# An antibody Fv against YhbY, mutation by mutation

The starting design was an antibody Fv with no reliably predicted placement on its target, the ribosome assembly RNA-binding protein YhbY from Bacillota. Nothing was assayed; every structure and effect on binding here was computed.

Target: MTSKQRAKLRSLAMKTEPIYQIGKGGVSAAMLEGLSAALEKRELIKITVLRTCEQKASQIIEALARQLNAEPVTAVGNKIVLYRRSANENIEHIEF

Starting design: VH: QITLKESGPTLVKPTQTLTLTCTVSGFSLTRNNVHWIRQPPGKALEWLGVILRKGEKYYNAAFMSRLTITKDNSKNQVVLTMNNMDPVDTATYYCARTGSRLTYFDYWGQGTLVTVSS VL: DIQMTQSPSSLSASVGDRVTITCKASQDIFFVLAWYQQKPGKAPKLLIYENFNRFTGVPDRFSGSGYGTDFTFTISSLQPEDIATYFCQQEFKRVVTFGQGTKLEIK

A model of the two together, with the target as the first chain:
Amino acid sequence: MTSKQRAKLRSLAMKTEPIYQIGKGGVSAAMLEGLSAALEKRELIKITVLRTCEQKASQIIEALARQLNAEPVTAVGNKIVLYRRSANENIEHIEF
Amino acid sequence: QITLKESGPTLVKPTQTLTLTCTVSGFSLTRNNVHWIRQPPGKALEWLGVILRKGEKYYNAAFMSRLTITKDNSKNQVVLTMNNMDPVDTATYYCARTGSRLTYFDYWGQGTLVTVSS
Amino acid sequence: DIQMTQSPSSLSASVGDRVTITCKASQDIFFVLAWYQQKPGKAPKLLIYENFNRFTGVPDRFSGSGYGTDFTFTISSLQPEDIATYFCQQEFKRVVTFGQGTKLEIK
């Protein structure tokens, strides 16, 4: 992913509402399934890391990106943003 | 202004085929999905099916043997065809849209009541 | 298929009351729940999408919460114009199902 592509995704992330919250229990297998389904539908998702979560947003985004085969777009404050191109050709893909 | 409007017969005899047309305005059928949903009088909403922006279709398993959804992108029309109508199919029929990446219906048609009786 | 079980089926409350309606999914649907208001003879209107986000123009007395299988819709202070039937809806993996509805009346 180029710097230009990443800047585009960060710009889109500014107007993206969170779809999920990570709390005390951290990241579970069921959560990974749901996040993968969200990426297939949305390509770009924002997640809130609640203060009850022991891990920091910067640590969680790297782990999620690896487990989901997704791009870590940003981790600012308590928000993380992931991107993955969807295999679903019936959605409008994000254009670079 | 985004609108959807259902049109077609309001009375159908048992065994006949129902054809309803959803005419849309203010958005493109090449960028949005359109669903058909019905509501029997006094009862819950029943999802019938969807036609996706690229033309792929998915139907409720309970209706798939007698249900067809088609569209004409240039005419802004989505067509529901339902074979072998029965009095239990009496309902208000709605069309509604989702964006290609969304899972909720932001705009609905006003609905059309279809009565099936002998 | 994913079943959506809504409770209660009907509810009577006074103006100013806090009203709570629940939906339960037969399997995990994560973030894809929506809530609609439907008045007699009218199409449903979207109130809440993606579990807890208010749709444009929806008053802040309406809220949603929950994740996974258990979801809650709340009216913080019931108003006379809130008389309606309320439905939850999901679309996980391209299949749409609705809750049975909750008919809300004012005492």
């Amino acid at each position: 992913m180029t710097s230009k592509q990443r800047a585009k995704l960060r710009s889109l992330a500014m107007k993206t509402e969170p779809i999920y919250q990570i709390g005390k229990g951290g990241v579970s297998a069921a959560m990974l399934e749901g996040l993968s389904a969200a990426l297939e539908k949305r390509e770009l998702i924002k997640i809130t890391v609640l203060r009850t979560c022991e891990q920091k947003a910067s640590q969680i985004i790297e782990a999620l990106a690896r487990q989901l085969n997704a791009e870590p777009v940003t981790a600012v404050g308590n928000k993380i943003v992931l991107y993955r191109r969807s295999a679903n050709e019936n959605i409008e893909h994000i254009e670079f | 202004q985004i609108t959807l409007k259902e049109s077609g017969p309001t009375l159908v005899k048992p065994t006949q085929t129902l054809t309803l047309t959803c005419t849309v305005s203010g958005f493109s059928l090449t960028r949005n999905n359109v669903h058909w949903i019905r509501q029997p009088p006094g009862k819950a909403l029943e999802w019938l099916g969807v036609i996706l922006r690229k033309g792929e279709k998915y139907y409720n398993a309970a209706f798939m043997s007698r249900l067809t959804i088609t569209k004409d992108n240039s005419k802004n029309q989505v067509v529901l065809t339902m074979n072998n109508m029965d009095p239990v199919d009496t309902a208000t029929y709605y069309c509604a849209r989702t964006g290609s990446r969304l899972t909720y219906f932001d705009y609905w048609g006003q609905g059309t009541l279809v009565t099936v009786s002998s | 298929d994913i079943q959506m079980t809504q409770s209660p089926s009907s509810l009577s409350a006074s103006v100013g009351d806090r009203v709570t309606i629940t939906c339960k999914a037969s399997q995990d649907i994560f973030f894809v729940l929506a809530w609609y208001q439907q008045k007699p003879g009218k199409a449903p209107k979207l109130l809440i999408y993606e579990n807890f986000n208010r749709f444009t123009g929806v008053p802040d007395r309406f809220s949603g919460s929950g994740y996974g299988t258990d979801f809650t819709f709340t009216i913080s202070s019931l108003q006379p114009e809130d008389i309606a039937t309320y439905f939850c809806q999901q679309e996980f993996k391209r299949v749409v199902t609705f809750g049975q509805g909750t008919k809300l009346e004012i005492k």

HC and LC mark the binder's heavy and light chains. Numbering runs sequentially along each chain and follows no antibody scheme.

## The heavy-chain loops and CDR-L1

The first design combined HC R31Q in CDR-H1, HC E56Q in CDR-H2 and LC F30Y in CDR-L1, at positions whose contacts were unknown. The variant showed reduced predicted binding and was dropped. Its placement was also uncertain, so no contact or single mutation could explain the loss.

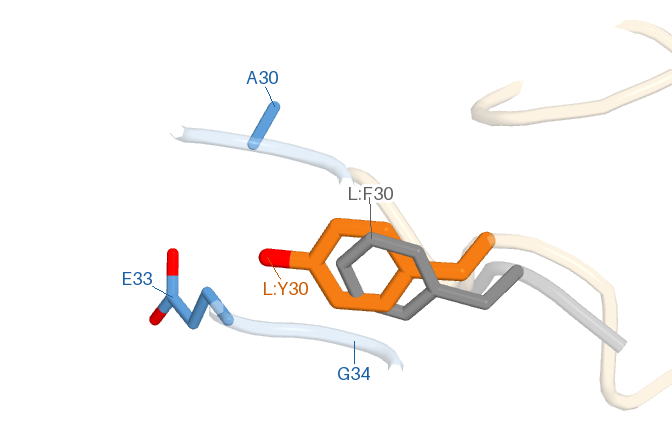
LC F30Y near target Ala30, Glu33 and Gly34, with the old side chain gray, the new one orange and target residues blue. Each close-up shows one of several predicted models, with close polar atoms joined by dashes; the discussion ignores those that don't recur across predictions.

HC L102S replaced a CDR-H3 leucine that likewise had no assignable contacts. Against the parent, it was predicted to bind better, and it became the new parent. The Fv now had a defined position, although HC Ser102 only grazed target Lys41. Removing a bulky hydrophobic side chain may have let the loop settle against this charged surface.

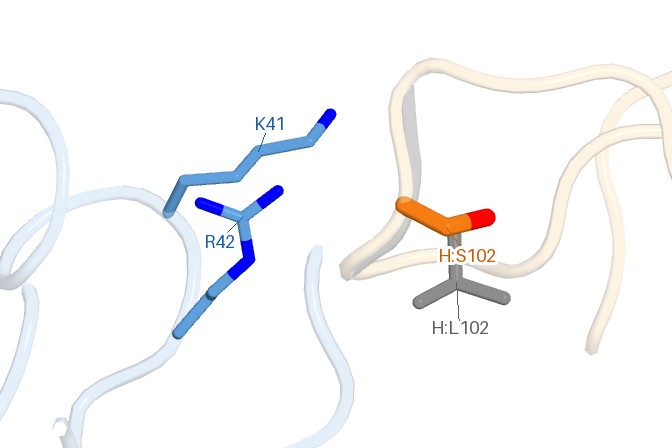
HC L102S near target Lys41 and Arg42.

LC F30Q replaced a phenylalanine that lay against Ala30 and Gly34 in a target helix. The mutation was expected to weaken binding greatly and was discarded. The complex became uncertain again. Alanine and glycine leave a shallow, largely nonpolar patch on a helix, probably a poor place to bury a polar amide.

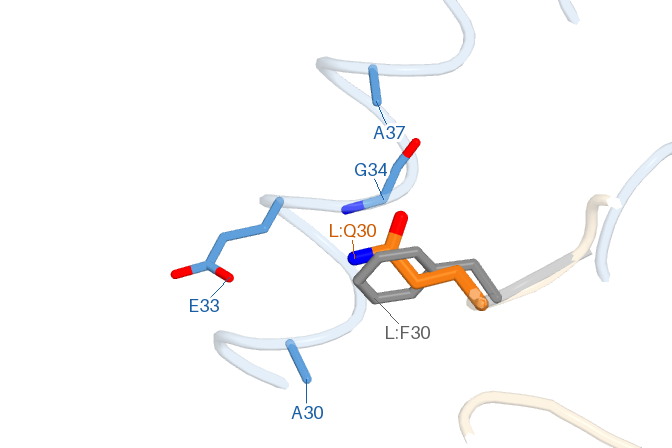
LC F30Q near target Ala30, Glu33, Gly34 and Ala37.

## The target's C-terminal loop

HC R53N shortened a CDR-H2 arginine that hydrogen-bonded to the backbone of target Asn90 and Ile91 and rested against Asn90 and Glu92. The variant showed sharply reduced binding in the model, so the arginine stayed. No dependable placement emerged. Asparagine can donate hydrogen bonds, but it probably could not reach the same backbone groups.

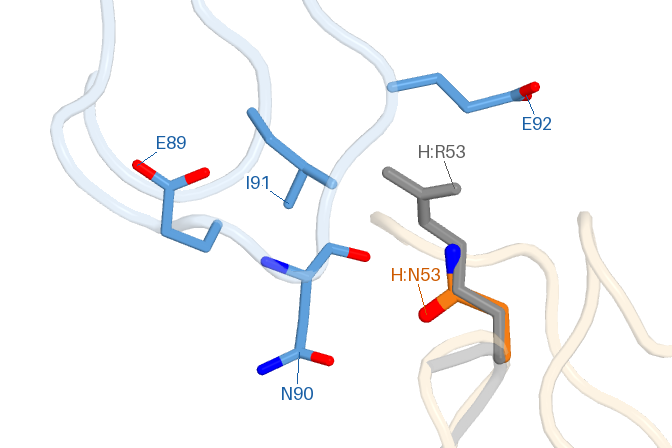
HC R53N laid onto the parent's pose, near target Glu89, Asn90, Ile91 and Glu92.

The next design combined HC L52T, R53M and S100M. Alongside the arginine's contacts, HC Leu52 had touched target Asn90, while HC Ser100 in CDR-H3 sat against target Ile91 and hydrogen-bonded to the Glu92 backbone. Relative to the parent, predicted binding was far worse, and none was kept. The new contacts could not be resolved. Methionine side chains cannot donate hydrogen bonds, which may have mattered, but the three effects were not separable.

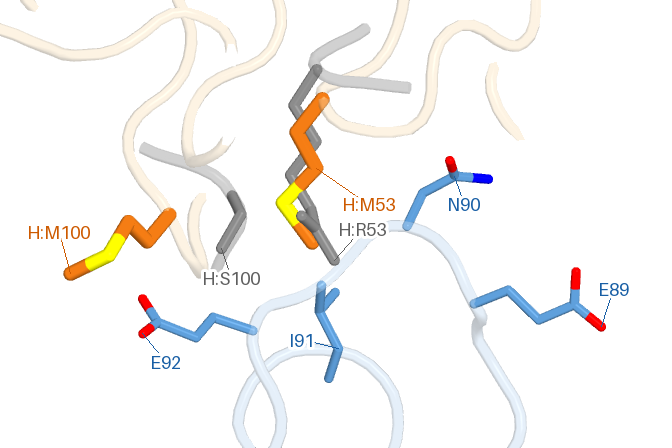
HC R53M and S100M near target Glu89, Asn90, Ile91 and Glu92.

## CDR-L2 and the charged contacts

LC N53S changed a CDR-L2 asparagine that only brushed target Glu17 and Pro18. It was expected to weaken binding, and the parent stood. The Fv lost its defined position, a result that such light contacts did not explain.

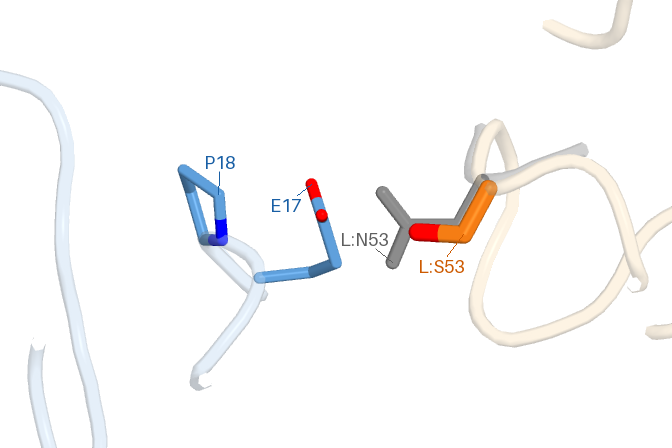
LC N53S near target Glu17 and Pro18.

HC R31K, LC E50D and LC R94Y came together. HC Arg31 had formed a salt bridge with target Glu92, LC Glu50 another with target Arg42, and LC Arg94 in CDR-L3 had scarcely reached target Asn88. The variant showed greatly improved predicted binding, and all three mutations entered the parent.

Both salt bridges survived. LC Asp50 added packing against target Ile19, and LC Tyr94 hydrogen-bonded to target Asn88. Elsewhere, LC Glu91 gained a salt bridge with target Lys41, while HC Lys54 lost a hydrogen bond to the target's Glu89 backbone. Keeping the charge pairs while removing a positive charge near Lys41 may have helped, though no mutation could be credited alone.

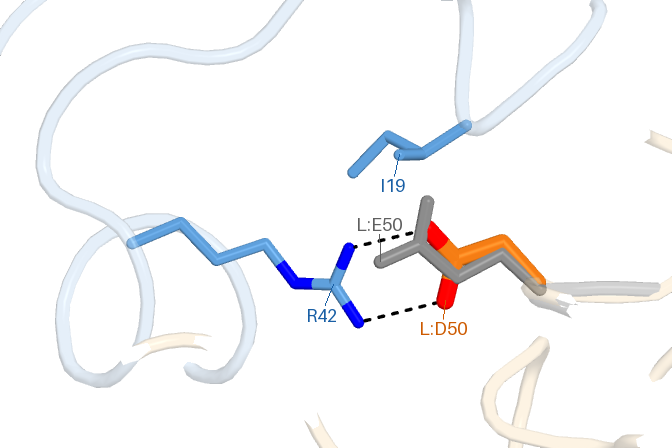
LC E50D near target Ile19 and Arg42.

## Around target Asn88 to Glu92

HC R53W put a tryptophan in place of the arginine holding the backbone of target Asn90 and Ile91. Compared with the new parent, its modelled binding was far worse, and it was set aside. No clear arrangement remained. A rigid indole with one donor probably could not reproduce the hydrogen bonds of a guanidinium group on a flexible arm.

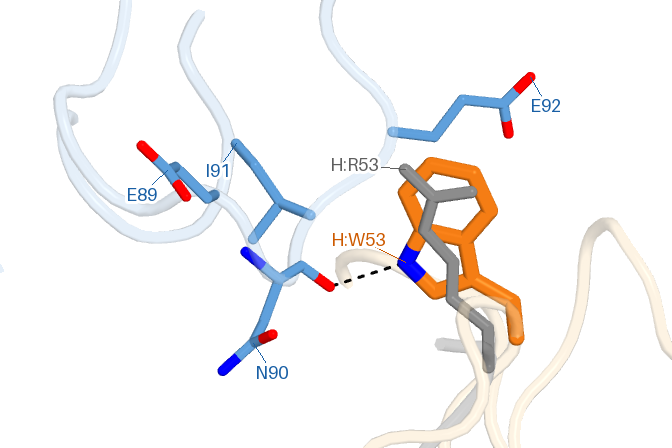
HC R53W near target Glu89, Asn90, Ile91 and Glu92.

HC S100Q lengthened the serine that touched target Ile91 and bonded to the Glu92 backbone. This was expected to weaken binding severely, so serine was retained. The variant could not be placed reliably. Since glutamine is also polar, size was the likelier problem so close to the target's main chain.

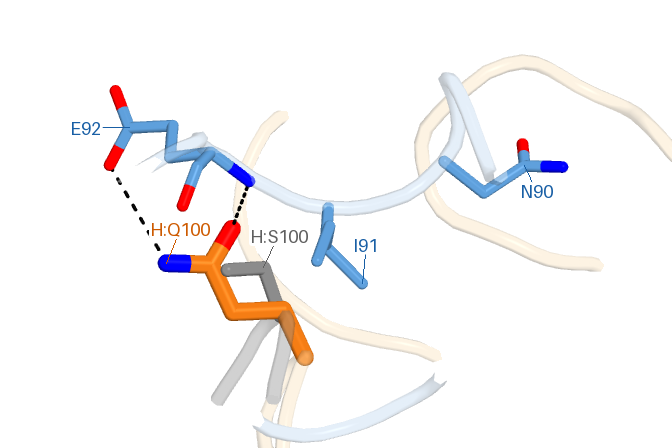
HC S100Q near target Asn90, Ile91 and Glu92.

LC Y94H exchanged the tyrosine that hydrogen-bonded to target Asn88 for a smaller ring. The variant showed reduced computed binding and was not kept. LC His94 made only glancing contact with target Lys41 and Asn88, and LC Phe30 shifted its packing from target Glu33 to Ala30. Histidine was probably too short to stand in for the tyrosine hydroxyl.

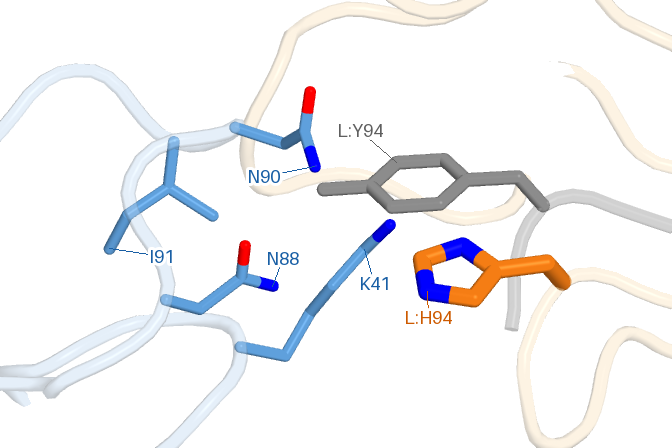
LC Y94H near target Lys41, Asn88, Asn90 and Ile91.

Another design joined HC R53H and S100K with LC F52N. The old HC residues had bonded to the backbone of the target's C-terminal loop, while LC Phe52 covered target Pro18, Ile19 and Gln21. Set against the parent, the prediction was far worse, and the design was dropped. Its placement was unresolved. Disrupted backbone hydrogen bonds would fit the earlier single mutations, but the share due to LC F52N was unknown.

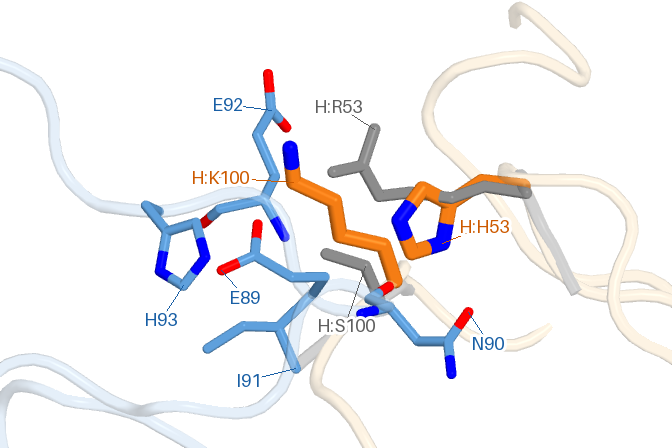
HC R53H and S100K laid onto the parent's pose, near target Glu89 through His93.

HC R53K kept the positive charge of the arginine bonded to target Asn90 and Ile91. It was expected to weaken binding, and the parent was unchanged. Lysine still lay against both residues but made neither backbone hydrogen bond, and HC Lys31 lost its packing against target Glu92. Length and charge apparently preserved the placement without replacing arginine's spread of donors.

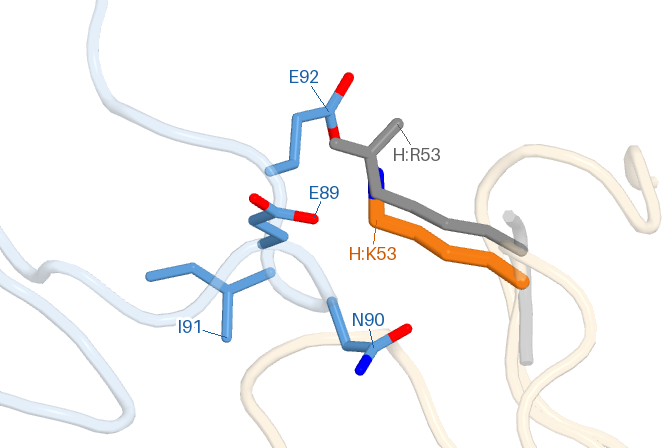
HC R53K near target Glu89, Asn90, Ile91 and Glu92.

## The light-chain face

LC F52I replaced the ring spanning target Pro18, Ile19 and Gln21 with a branched aliphatic side chain. The variant showed essentially unchanged predicted binding, and the parent kept phenylalanine. LC Ile52 touched only Gln21, suggesting that the ring's wider coverage added little.

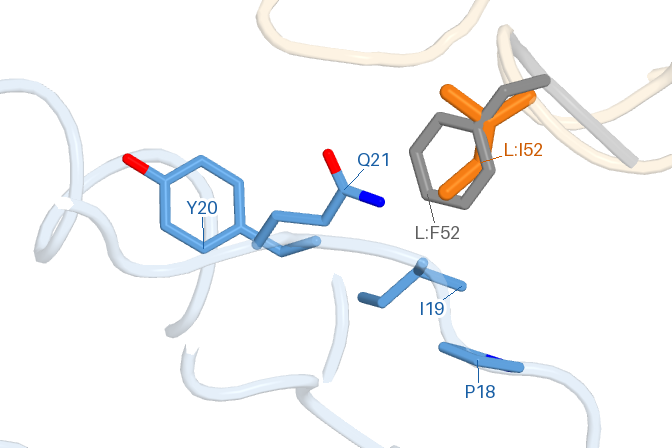
LC F52I near target Pro18, Ile19, Tyr20 and Gln21.

LC N53F changed an asparagine that, in this parent, rested on target Glu17 and hydrogen-bonded to the Pro18 backbone. By comparison with the parent, it was predicted to bind far worse and was discarded. No trustworthy complex emerged. Phenylalanine could not supply that hydrogen bond and may have crowded the target loop.

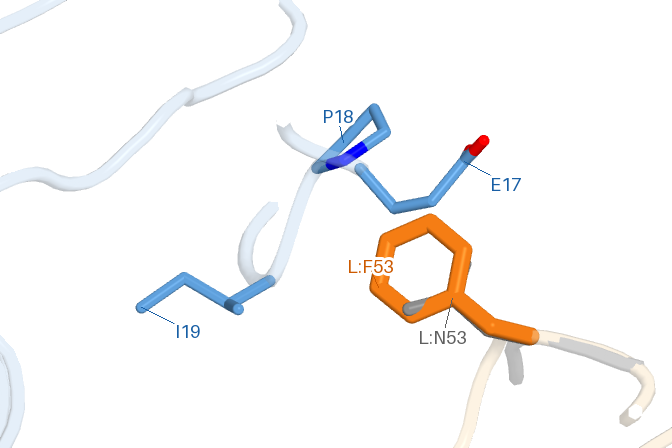
LC N53F laid onto the parent's pose, near target Glu17, Pro18 and Ile19.

LC Y94L substituted leucine for the tyrosine bonded to target Asn88. The mutation was expected to weaken binding greatly, so tyrosine stayed. The Fv's position became uncertain. Unlike histidine, leucine offered neither a ring nor a polar group, which may explain its larger penalty.

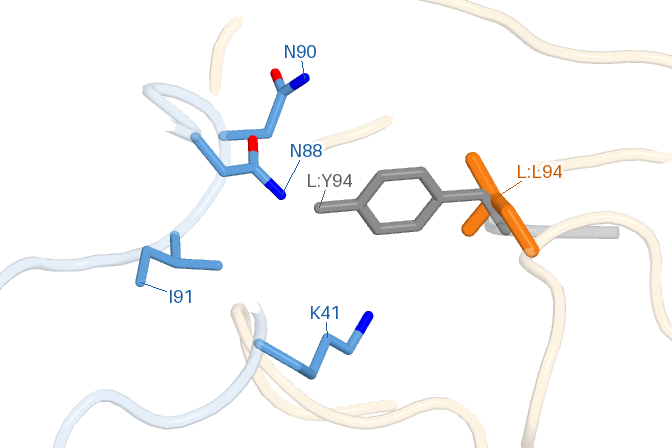
LC Y94L laid onto the parent's pose, near target Lys41, Asn88, Asn90 and Ile91.

LC F30V shrank the phenylalanine that now lay against target Glu33 and Gly34. The variant showed greatly improved binding in the model and was carried forward. LC Val30 nestled among target Tyr20, Met31, Gly34 and Leu35.

Its neighbours adjusted too. LC Asn51 gained a hydrogen bond to the target's Ile19 backbone, LC Tyr67 met target Leu50, and LC Phe92 met target Ala37. In exchange, HC Lys31 lost its salt bridge with target Glu92, LC Phe31 left target Ala38, and LC Asn53 lost its bond to the target's Pro18 backbone. A compact nonpolar side chain probably fitted between helix and strand, where phenylalanine was too large and glutamine too polar.

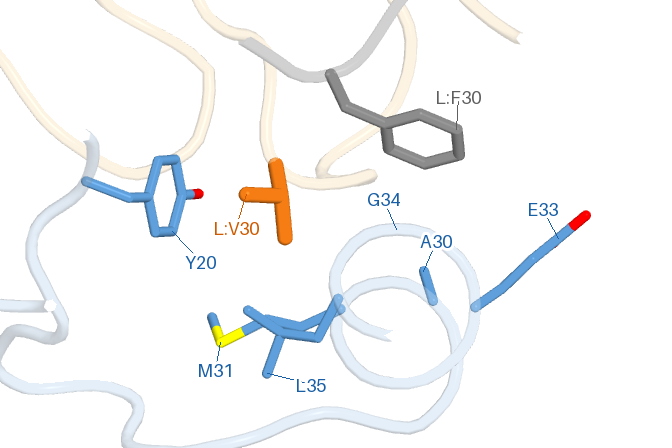
LC F30V near target Tyr20, Ala30, Met31, Glu33, Gly34 and Leu35.

## The whole interface

That design was the best overall, with a confidently modelled interface and far better predicted binding than the start. It carried HC R31K and L102S with LC F30V, E50D and R94Y.

Final design: VH: QITLKESGPTLVKPTQTLTLTCTVSGFSLTKNNVHWIRQPPGKALEWLGVILRKGEKYYNAAFMSRLTITKDNSKNQVVLTMNNMDPVDTATYYCARTGSRSTYFDYWGQGTLVTVSS VL: DIQMTQSPSSLSASVGDRVTITCKASQDIVFVLAWYQQKPGKAPKLLIYDNFNRFTGVPDRFSGSGYGTDFTFTISSLQPEDIATYFCQQEFKYVVTFGQGTKLEIK

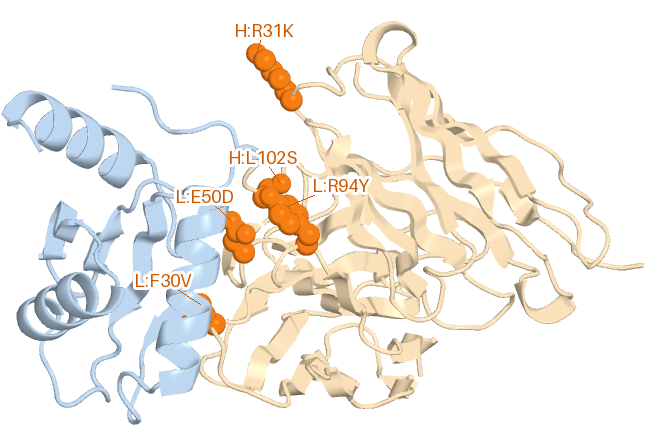
The final complex, with the target pale blue, the binder pale orange and side chains that differ from the start as orange spheres.

The predictions favored a heavy chain that held the backbone of YhbY's C-terminal loop through a long arginine at HC 53 and a small serine at HC 100, with serine preferred over leucine at HC 102. On the light chain, they favored a compact hydrophobic residue at LC 30, asparagine at LC 53 and a tyrosine at LC 94 reaching target Asn88. Acidic residues at LC 50 and LC 91 paired with target Arg42 and Lys41, respectively, while LC 52 accepted either phenylalanine or isoleucine.

The changes to avoid, by these predictions, were replacing HC Arg53 even with lysine, enlarging HC Ser100, removing the hydrogen-bonding reach of LC Tyr94, and putting a bulky ring at LC 53 or a polar side chain at LC 30.